Researcher: We have two chains to work from. The target is a PEGA domain-containing protein from Massilia arenosa, possibly just one domain of it: MSKGSGNAVAKSASKPVAKTGRVSLAVLPWGSVTVDGASKGVTPPLKTLNLAPGRHEIKITNPAYAPYTATVTVDEGKTVTVARNFAAPN
The binder is a nanobody, and this is its starting sequence: QVQLVESGGGLVQPGGSLRLSCAASRSISVFDVLGWYRQAPGKERESVASHFSDGSTYYADSVKGRFTISRDNAKNTVYLQMNSLKPEDTAVYYCTTYSYRIGRASWGQGTQVTVSS

Predicted structure:
């Protein structure tokens, strides 16, 4: 490896991957997922999100129930779970 | 917008069966969620069954093993087969569709199911 060269000499055709952590979604019966105001789709089938490290606002909506919002801190290489059972008795 | 019209409700004795139909005015294959909800007098609306774009389903615990959601894309119709009906299943049943690209649900006007001797 070249000395001091931090370079673009990545092995093979790889490109730098932005550092991320993961959010795992556990939502019943289902939810539309918005992260920091951007729609990500519906869980299911969406199961996980890969997000930059830092604070993120996760909003989960289902038209039969009140919206759910969670703020999570995402750490590089780690997973945090966002869970919501809209159908639970209470 | 899509128009949804439910049918197949009625009065049935406990232990009986009904099949609800929900006719959509356009293709149902484009929606992320197809579902049935119900509301009994004095209670909040609750999810009964949902059918997702990957083919998986959800059922409320109170109806598992008795109710089956299905779809016929060629007929733009969603079904709810309700078996072993109980008085607790008495409610207005609503068909719904949801598209996350649109960000809202469409609802039918509902069909009454009454389970009573």
């Amino acid at each position: 490896m070249s000395k001091g060269s931090g370079n673009a000499v990545a092995k093979s055709a790889s490109k730098p991957v932005a550092k991320t952590g993961r959010v795992s979604l556990a939502v019943l019966p289902w939810g539309s997922v918005t992260v920091d105001g951007a729609s990500k789709g519906v869980t299911p089938p969406l199961k996980t999100l890969n997000l930059a490290p830092g604070r993120h606002e996760i909003k989960i909506t289902n038209p039969a129930y009140a919206p759910y919002t969670a703020t999570v801190t995402v750490d590089e290489g780690k997973t945090v779970t966002v869970a919501r059972n809209f159908a639970a008795p209470n | 917008q899509v128009q949804l019209v439910e049918s197949g409700g009625g009065l049935v004795q406990p232990g009986g069966s009904l099949r609800l139909s929900c006719a959509a005015s356009r293709s149902i294959s484009v929606f992320d969620v197809l579902g049935w909800y119900r509301q009994a007098p004095g209670k909040e609306r609750e999810s009964v069954a949902s059918h997702f774009s990957d083919g998986s389903t959800y059922y409320a615990d109170s109806v598992k093993g008795r109710f089956t959601i299905s779809r016929d894309n060629a007929k733009n119709t969603v079904y709810l087969q309700m078996n072993s009906l109980k008085p607790e299943d008495t409610a207005v049943y609503y068909c719904t569709t949801y598209s996350y690209r649109i960000g809202r649900a469409s609802w039918g006007q509902g069909t009454q199911v009454t389970v009573s001797s």
Where do they meet?

Modeller: On a largely nonpolar patch of the target. L28, S32 and V42 lie in strands, while P29, W30, P44, P45, N62, P63, A64, Y65 and A87 lie in loops. From the binder, CDR1 brings D32 against target V42 and V33 against target W30. In CDR2, F52 covers W30 and P44, D54 meets P45, and Y58 rests on L28 and P29. In CDR3, Y98 touches W30, S32 and V42 and hydrogen-bonds to S32, Y100 lies on G41 and V42, and A105 meets P63. Framework residues Y37, S47 and W107 fill in around N62, P63, A64 and Y65. Numbering runs straight along each chain, not by an antibody scheme.

Researcher: How far can we trust what follows?

Modeller: The structures, and the direction of every change in binding, are computed; no measurement has confirmed them. Each mutant is compared with the parent, meaning the best design so far.

Researcher: Start in CDR1. If V33Y goes into the binder, is the complex with the target more or less stable?

Modeller: Much less stable, by prediction, so the parent stays. V33 sits against target W30. With tyrosine there, the model no longer settles on a reliable way for the chains to dock, so no new contacts can be read. The likely problem is size: tyrosine is far bulkier than valine.

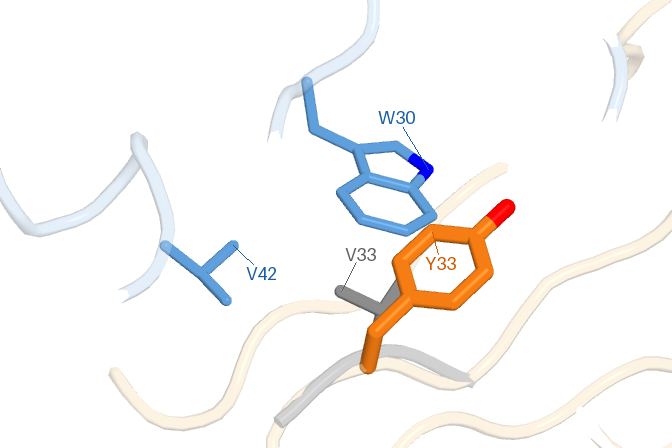
V33Y laid onto the parent's pose, with the old side chain in gray, the new one in orange and target residues W30 and V42 in blue. Throughout, dashed lines are the polar contacts of just the one model drawn; the description keeps to bonds found in a majority of the models.

Researcher: Does F52Y, in CDR2, compromise binding relative to the parent?

Modeller: Yes, it's predicted to compromise it, and the parent is kept. F52 lies on target W30 and P44. Y52 keeps both contacts and adds a hydrogen bond to the backbone of target P29, yet the mutant still ranks worse. Perhaps the added hydroxyl costs more to bury in this nonpolar spot than its hydrogen bond returns.

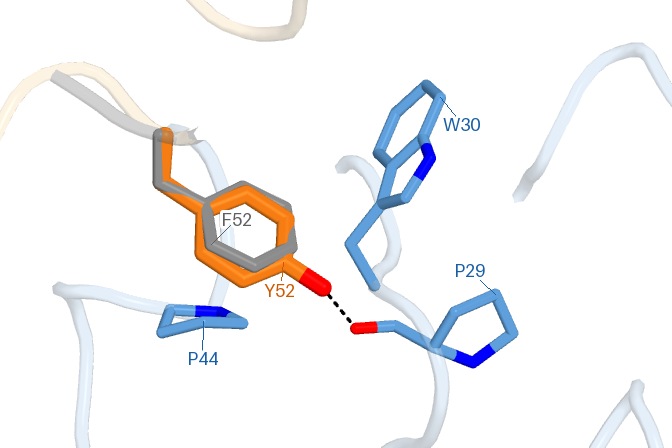
F52Y beside target residues P29, W30 and P44.

Researcher: Back to position 33. Does V33A make this binder stickier to the target?

Modeller: No, far less sticky, according to the model, and the parent is unchanged. Valine's contact with target W30 can't be traced into the mutant, because the predicted docking is again unreliable. Alanine is smaller and probably leaves too little nonpolar surface against the tryptophan. Taken with V33Y, this suggests that the position is sensitive to size in both directions.

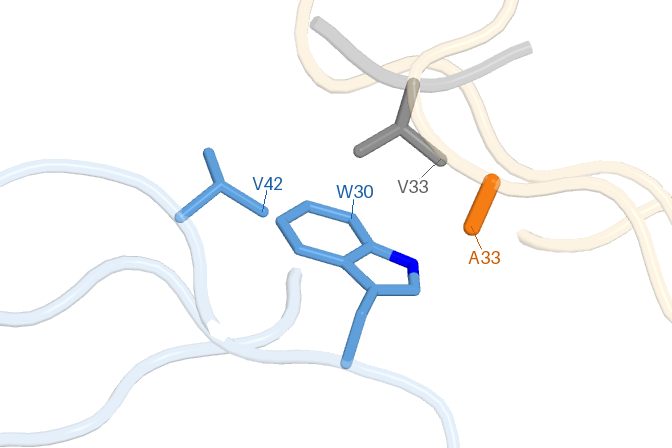
V33A beside target residues W30 and V42.

Researcher: With S29A, also in CDR1, would the binder hold onto the target more firmly?

Modeller: About as firmly as before, the prediction says, so the parent stays. S29 has no lasting contact with the target, and neither does A29. Swapping a small polar side chain for a small nonpolar one out there has little to act on.

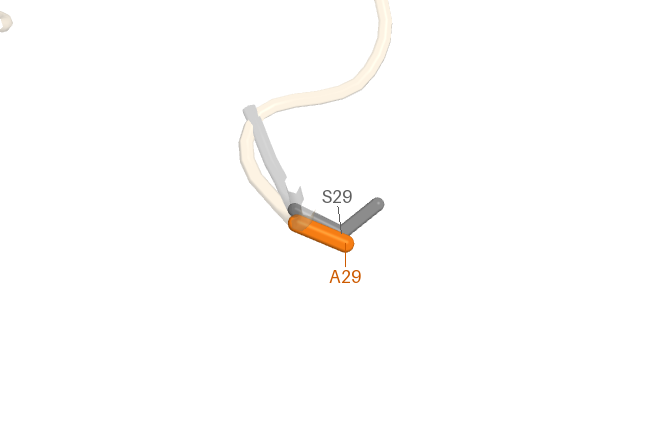
S29A, with no target residue close enough to be drawn.

Researcher: Now CDR3. If Y100I goes in, is the complex more or less stable?

Modeller: More stable, as modelled, and this mutant becomes the parent. Y100 rests on target G41 and V42, and I100 rests on the same two residues. The contact list therefore doesn't explain the gain. A fair inference is that this spot needs neither an aromatic ring nor a hydroxyl, and that a plain aliphatic side chain suits V42 well enough.

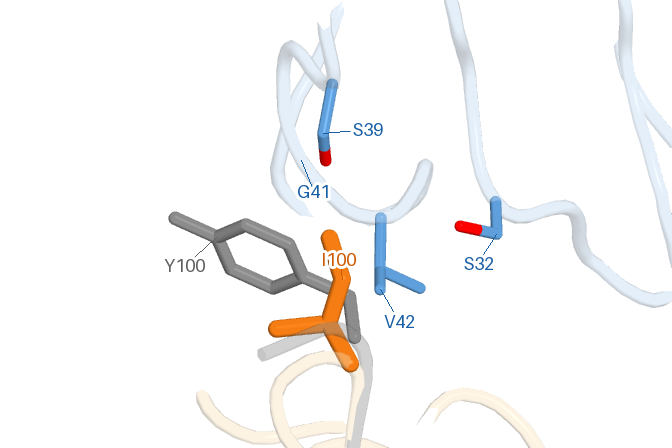
Y100I beside target residues S32, S39, G41 and V42.

Researcher: Does A105F, at the far end of CDR3, compromise binding relative to the new parent?

Modeller: Yes, the prediction is that it does, and I100 remains in the parent with A105 untouched. A105 makes a small contact with target P63. F105 keeps that and reaches target W30 as well, but the mutant ranks worse. The added bulk may cost more than the extra contact is worth.

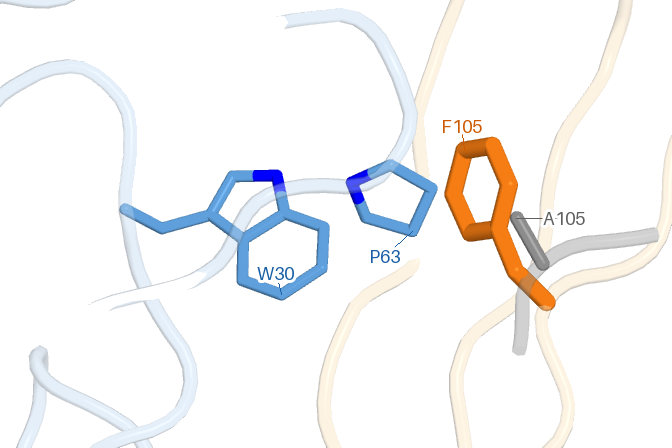
A105F beside target residues W30 and P63.

Researcher: Does I100V make the binder stickier?

Modeller: No, about equally sticky by prediction, so the parent keeps I100. Isoleucine and valine both lie against target G41 and V42. They are similar branched, nonpolar side chains, which probably explains why the exchange hardly matters.

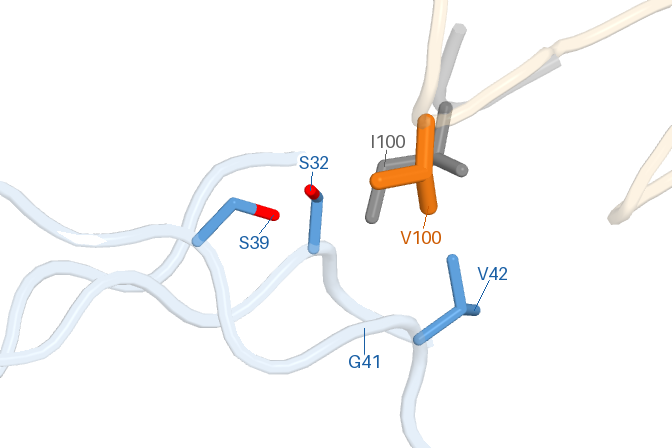
I100V beside target residues S32, S39, G41 and V42.

Researcher: With F52L, would the binder hold on more firmly?

Modeller: No, much less firmly in the model, and the parent stands. L52 still touches target W30 and P44, just as F52 does, so the names of the contacts don't reveal the loss. What has gone is the aromatic ring, and leucine is probably a poorer partner for a tryptophan and a proline.

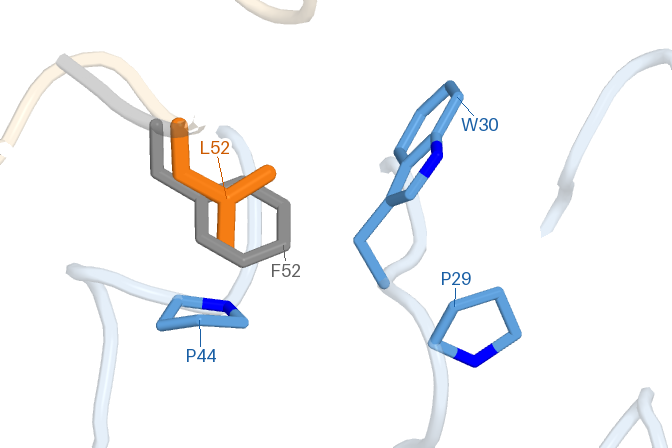
F52L beside target residues P29, W30 and P44.

Researcher: Next, three together: D54K + Y58W + A105E. Is that complex more or less stable?

Modeller: Much less stable, as predicted, so none of the three is carried forward. In the parent, D54 meets target P45, Y58 covers L28 and P29, and A105 touches P63. The mutant has no dependable docked arrangement to compare. Two of the mutations bring in new charges near prolines, which may hurt, but the set can't show which mutation is responsible.

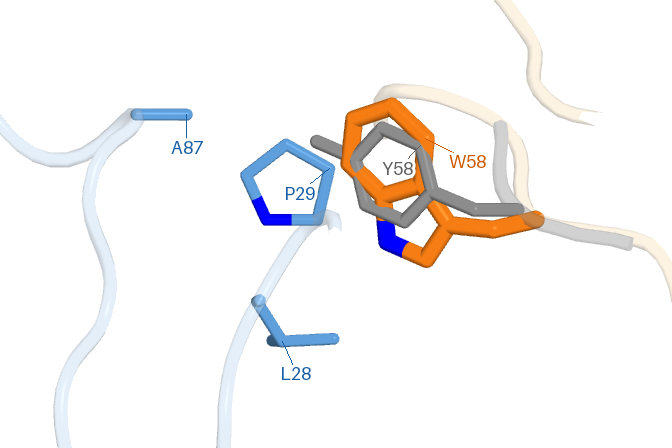
Y58W, one of the three mutations, laid onto the parent's pose beside target residues L28, P29 and A87.

Researcher: Does Y98D compromise binding?

Modeller: Yes, severely, in the prediction, and the parent keeps Y98. In the current parent, that tyrosine touches target W30, S32, V42 and P63 and hydrogen-bonds to S32. With aspartate, the model finds no trustworthy docking. Aspartate has no ring to cover those nonpolar neighbours, and its negative charge is likely to be costly to bury among them.

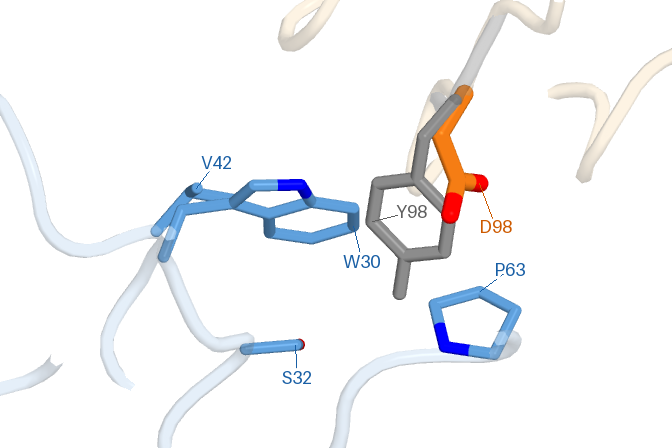
Y98D laid onto the parent's pose beside target residues W30, S32, V42 and P63.

Researcher: Does F52I + Y98W + I100V make the binder stickier?

Modeller: No, far less sticky, the model says, and the parent is unchanged. The contacts of F52 with target W30 and P44, of Y98 with its four neighbours, and of I100 with G41 and V42 all lose a reliable counterpart. I100V alone is about neutral, so suspicion falls on F52I, Y98W or the combination. The trial can't separate them.

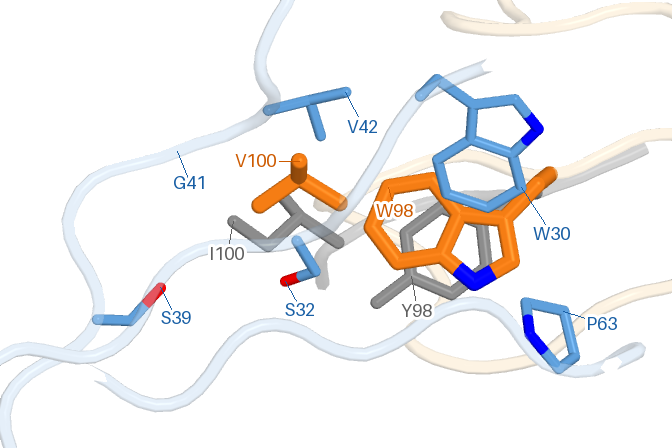
Y98W and I100V beside target residues W30, S32, S39, G41, V42 and P63.

Researcher: With Y58M, in CDR2, would the binder hold on more firmly?

Modeller: No, less firmly by prediction, and Y58 stays in the parent. M58 lies on target L28 and P29, the same pair that Y58 covers. Methionine is nonpolar and fairly long but has no ring, so the loss of aromatic character is the likeliest reason.

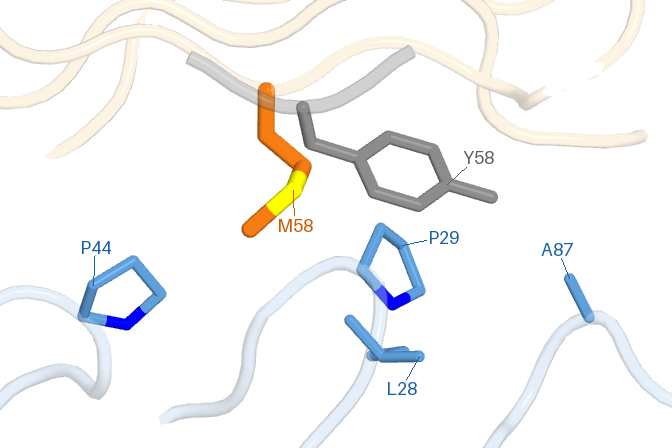
Y58M beside target residues L28, P29, P44 and A87.

Researcher: And if Y58V goes in, is the complex more or less stable?

Modeller: Less stable, as computed, so the parent holds. V58 keeps the contact with target P29 but loses the one with L28. Valine is much smaller than tyrosine and presumably covers less of this nonpolar surface.

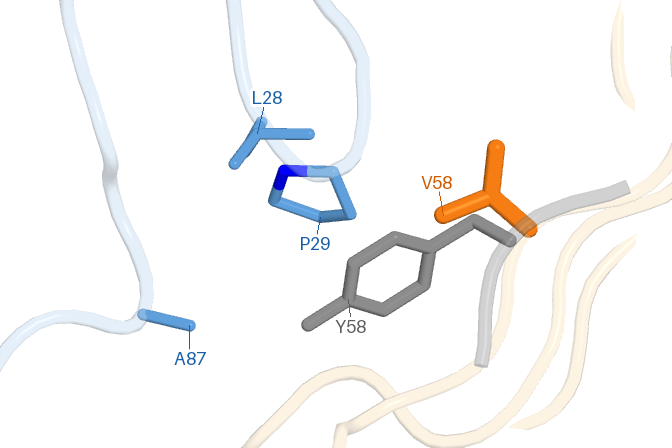
Y58V beside target residues L28, P29 and A87.

Researcher: Does Y58K compromise binding?

Modeller: Yes, it's expected to, and the parent is kept. K58 hydrogen-bonds to the backbone of target V27 and P29 and touches P29 and P44, while Y58's contact with L28 disappears. Those hydrogen bonds don't rescue the ranking. Lysine's positive charge is probably a poor exchange for an aromatic ring here.

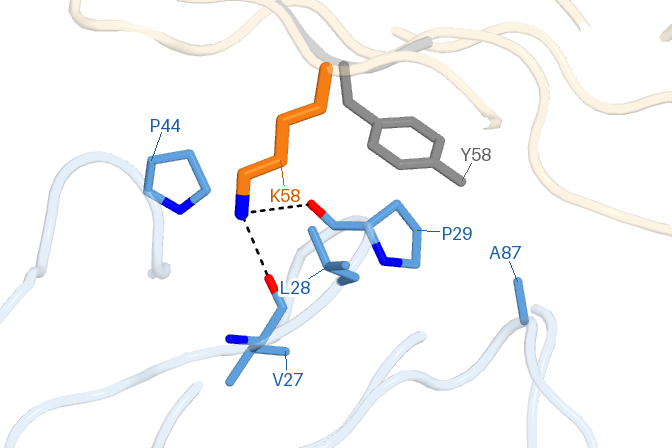
Y58K beside target residues V27, L28, P29, P44 and A87.

Researcher: Does S53G + Y58F + Y98R make the binder stickier?

Modeller: No, far less sticky in the prediction, and the parent remains. S53 only grazes target P45, whereas Y58 and Y98 both make substantial contacts. No reliable docking emerges for the mutant. Y98R puts a positive charge where an aromatic ring meets nonpolar residues, so it's a plausible culprit, but the three mutations weren't separated.

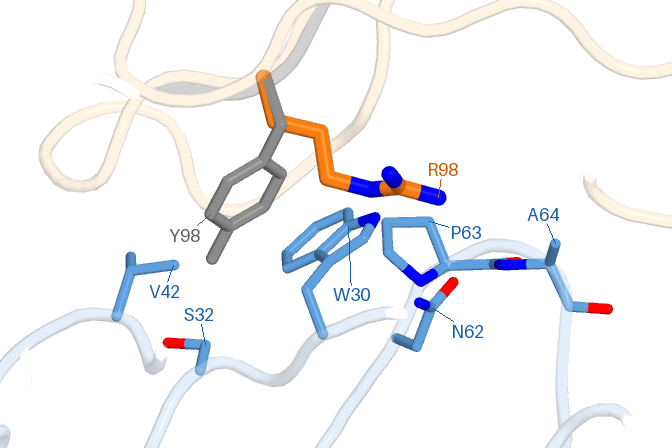
Y98R, one of the three mutations, laid onto the parent's pose beside target residues W30, S32, V42, N62, P63 and A64.

Researcher: With Y58D, would the binder hold on more firmly?

Modeller: No, less firmly, the model predicts, so Y58 stays. D58 still touches target P29 but no longer L28. Aspartate is small and negatively charged, so it likely offers this greasy surface little.

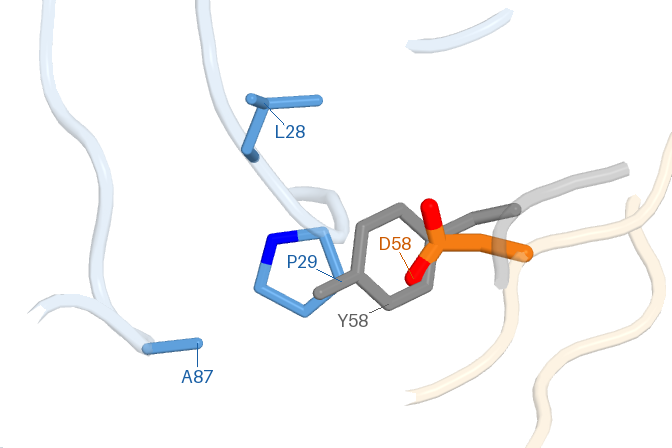
Y58D beside target residues L28, P29 and A87.

Researcher: If Y58W goes in by itself, is the complex more or less stable?

Modeller: More stable, by prediction, and this mutant becomes the parent. W58 stays on target P29, gives up L28 and picks up A87. Elsewhere, the binder's S47 gains a hydrogen bond to target Y65. Tryptophan keeps the aromatic character and adds nonpolar surface, which probably helps. It also suggests that Y58W alone didn't sink the earlier triple mutant.

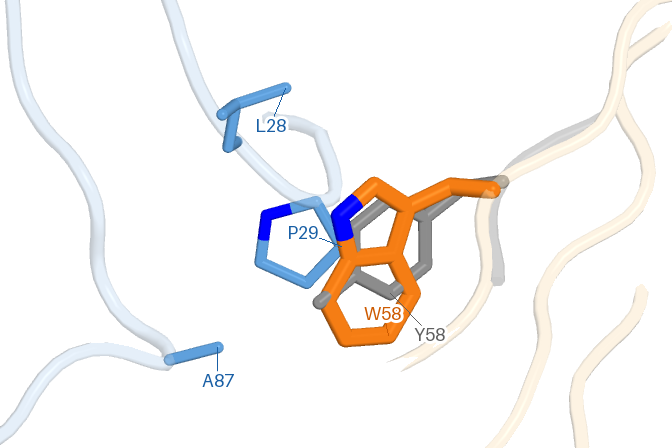
Y58W beside target residues L28, P29 and A87.

Researcher: Does S50K + Y98H + A105D compromise binding relative to this parent?

Modeller: Yes, badly, as modelled, and W58 carries on in an otherwise unchanged parent. S50 lies only at the edge of target P29 and W30, Y98 is in the thick of the interface, and A105 touches P63. The mutant's docking can't be relied on. New charges at 50 and 105 and a smaller, more polar ring at 98 are all possible causes, with no way to choose between them.

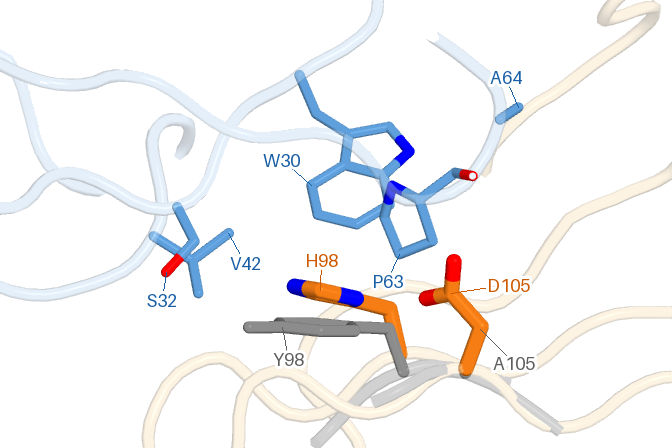
Y98H and A105D laid onto the parent's pose beside target residues W30, S32, V42, P63 and A64.

Researcher: Does V30S + S99D + I100G make the binder stickier?

Modeller: Yes, stickier, the prediction says, and this mutant replaces the parent. The contacts don't explain why. Positions 30 and 99 have no lasting contact with the target before or after, and G100 only skims V42 where I100 lay on G41 and V42. The gain belongs to the set, since none of the three was tried alone in this parent.

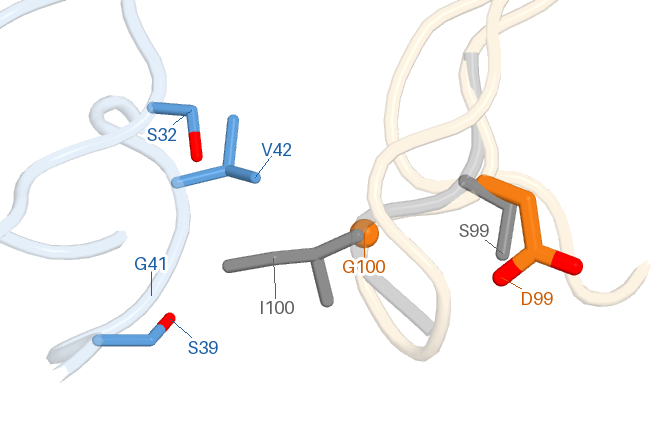
I100G and S99D beside target residues S32, S39, G41 and V42.

Researcher: So where does the binder end up?

Modeller: That last mutant is the best design overall, predicted to bind far better than the start. It carries V30S, Y58W, S99D and, counted from the start, Y100G: QVQLVESGGGLVQPGGSLRLSCAASRSISSFDVLGWYRQAPGKERESVASHFSDGSTWYADSVKGRFTISRDNAKNTVYLQMNSLKPEDTAVYYCTTYDGRIGRASWGQGTQVTVSS

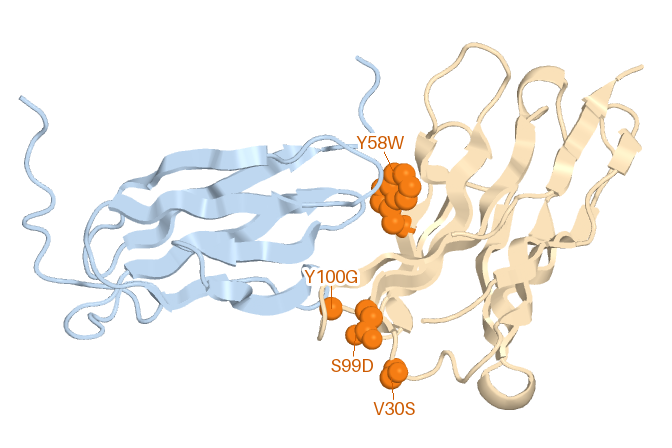
The whole final complex, with the target in pale blue, the binder in pale orange and the side chains that differ from the start as orange spheres.

Researcher: What does this target want from a binder?

Modeller: The predictions favor nonpolar, mostly aromatic side chains over the patch around target P29, W30, V42, P44 and P63. At 52, keep phenylalanine: tyrosine ranks worse and leucine far worse. At 58, use a large aromatic. Tryptophan beats tyrosine, while methionine, valine, lysine and aspartate all fall short; phenylalanine was seen only in a failed set. At 98, keep tyrosine, which both covers nonpolar residues and hydrogen-bonds to S32. Aspartate alone is very damaging there, and tryptophan, arginine and histidine appear only in failed combinations, so their own effects remain open.

Researcher: And the smaller positions?

Modeller: At 33, valine's size is favored over both alanine and tyrosine. At 105, alanine is favored over phenylalanine; the acidic versions failed only in company. Position 100 is more forgiving: isoleucine beats tyrosine, valine matches isoleucine, and glycine is accepted as part of a successful set.

Researcher: What should we avoid?

Modeller: Placing charge at 58 or 98, where it ranks worse when tested alone. That isn't a ban on charge everywhere, since D32 and D54 sit in the final interface and S99D belongs to the last successful set. Nor should a new contact be taken as proof of progress: F52Y, A105F and Y58K each gain one and are still predicted to bind less well.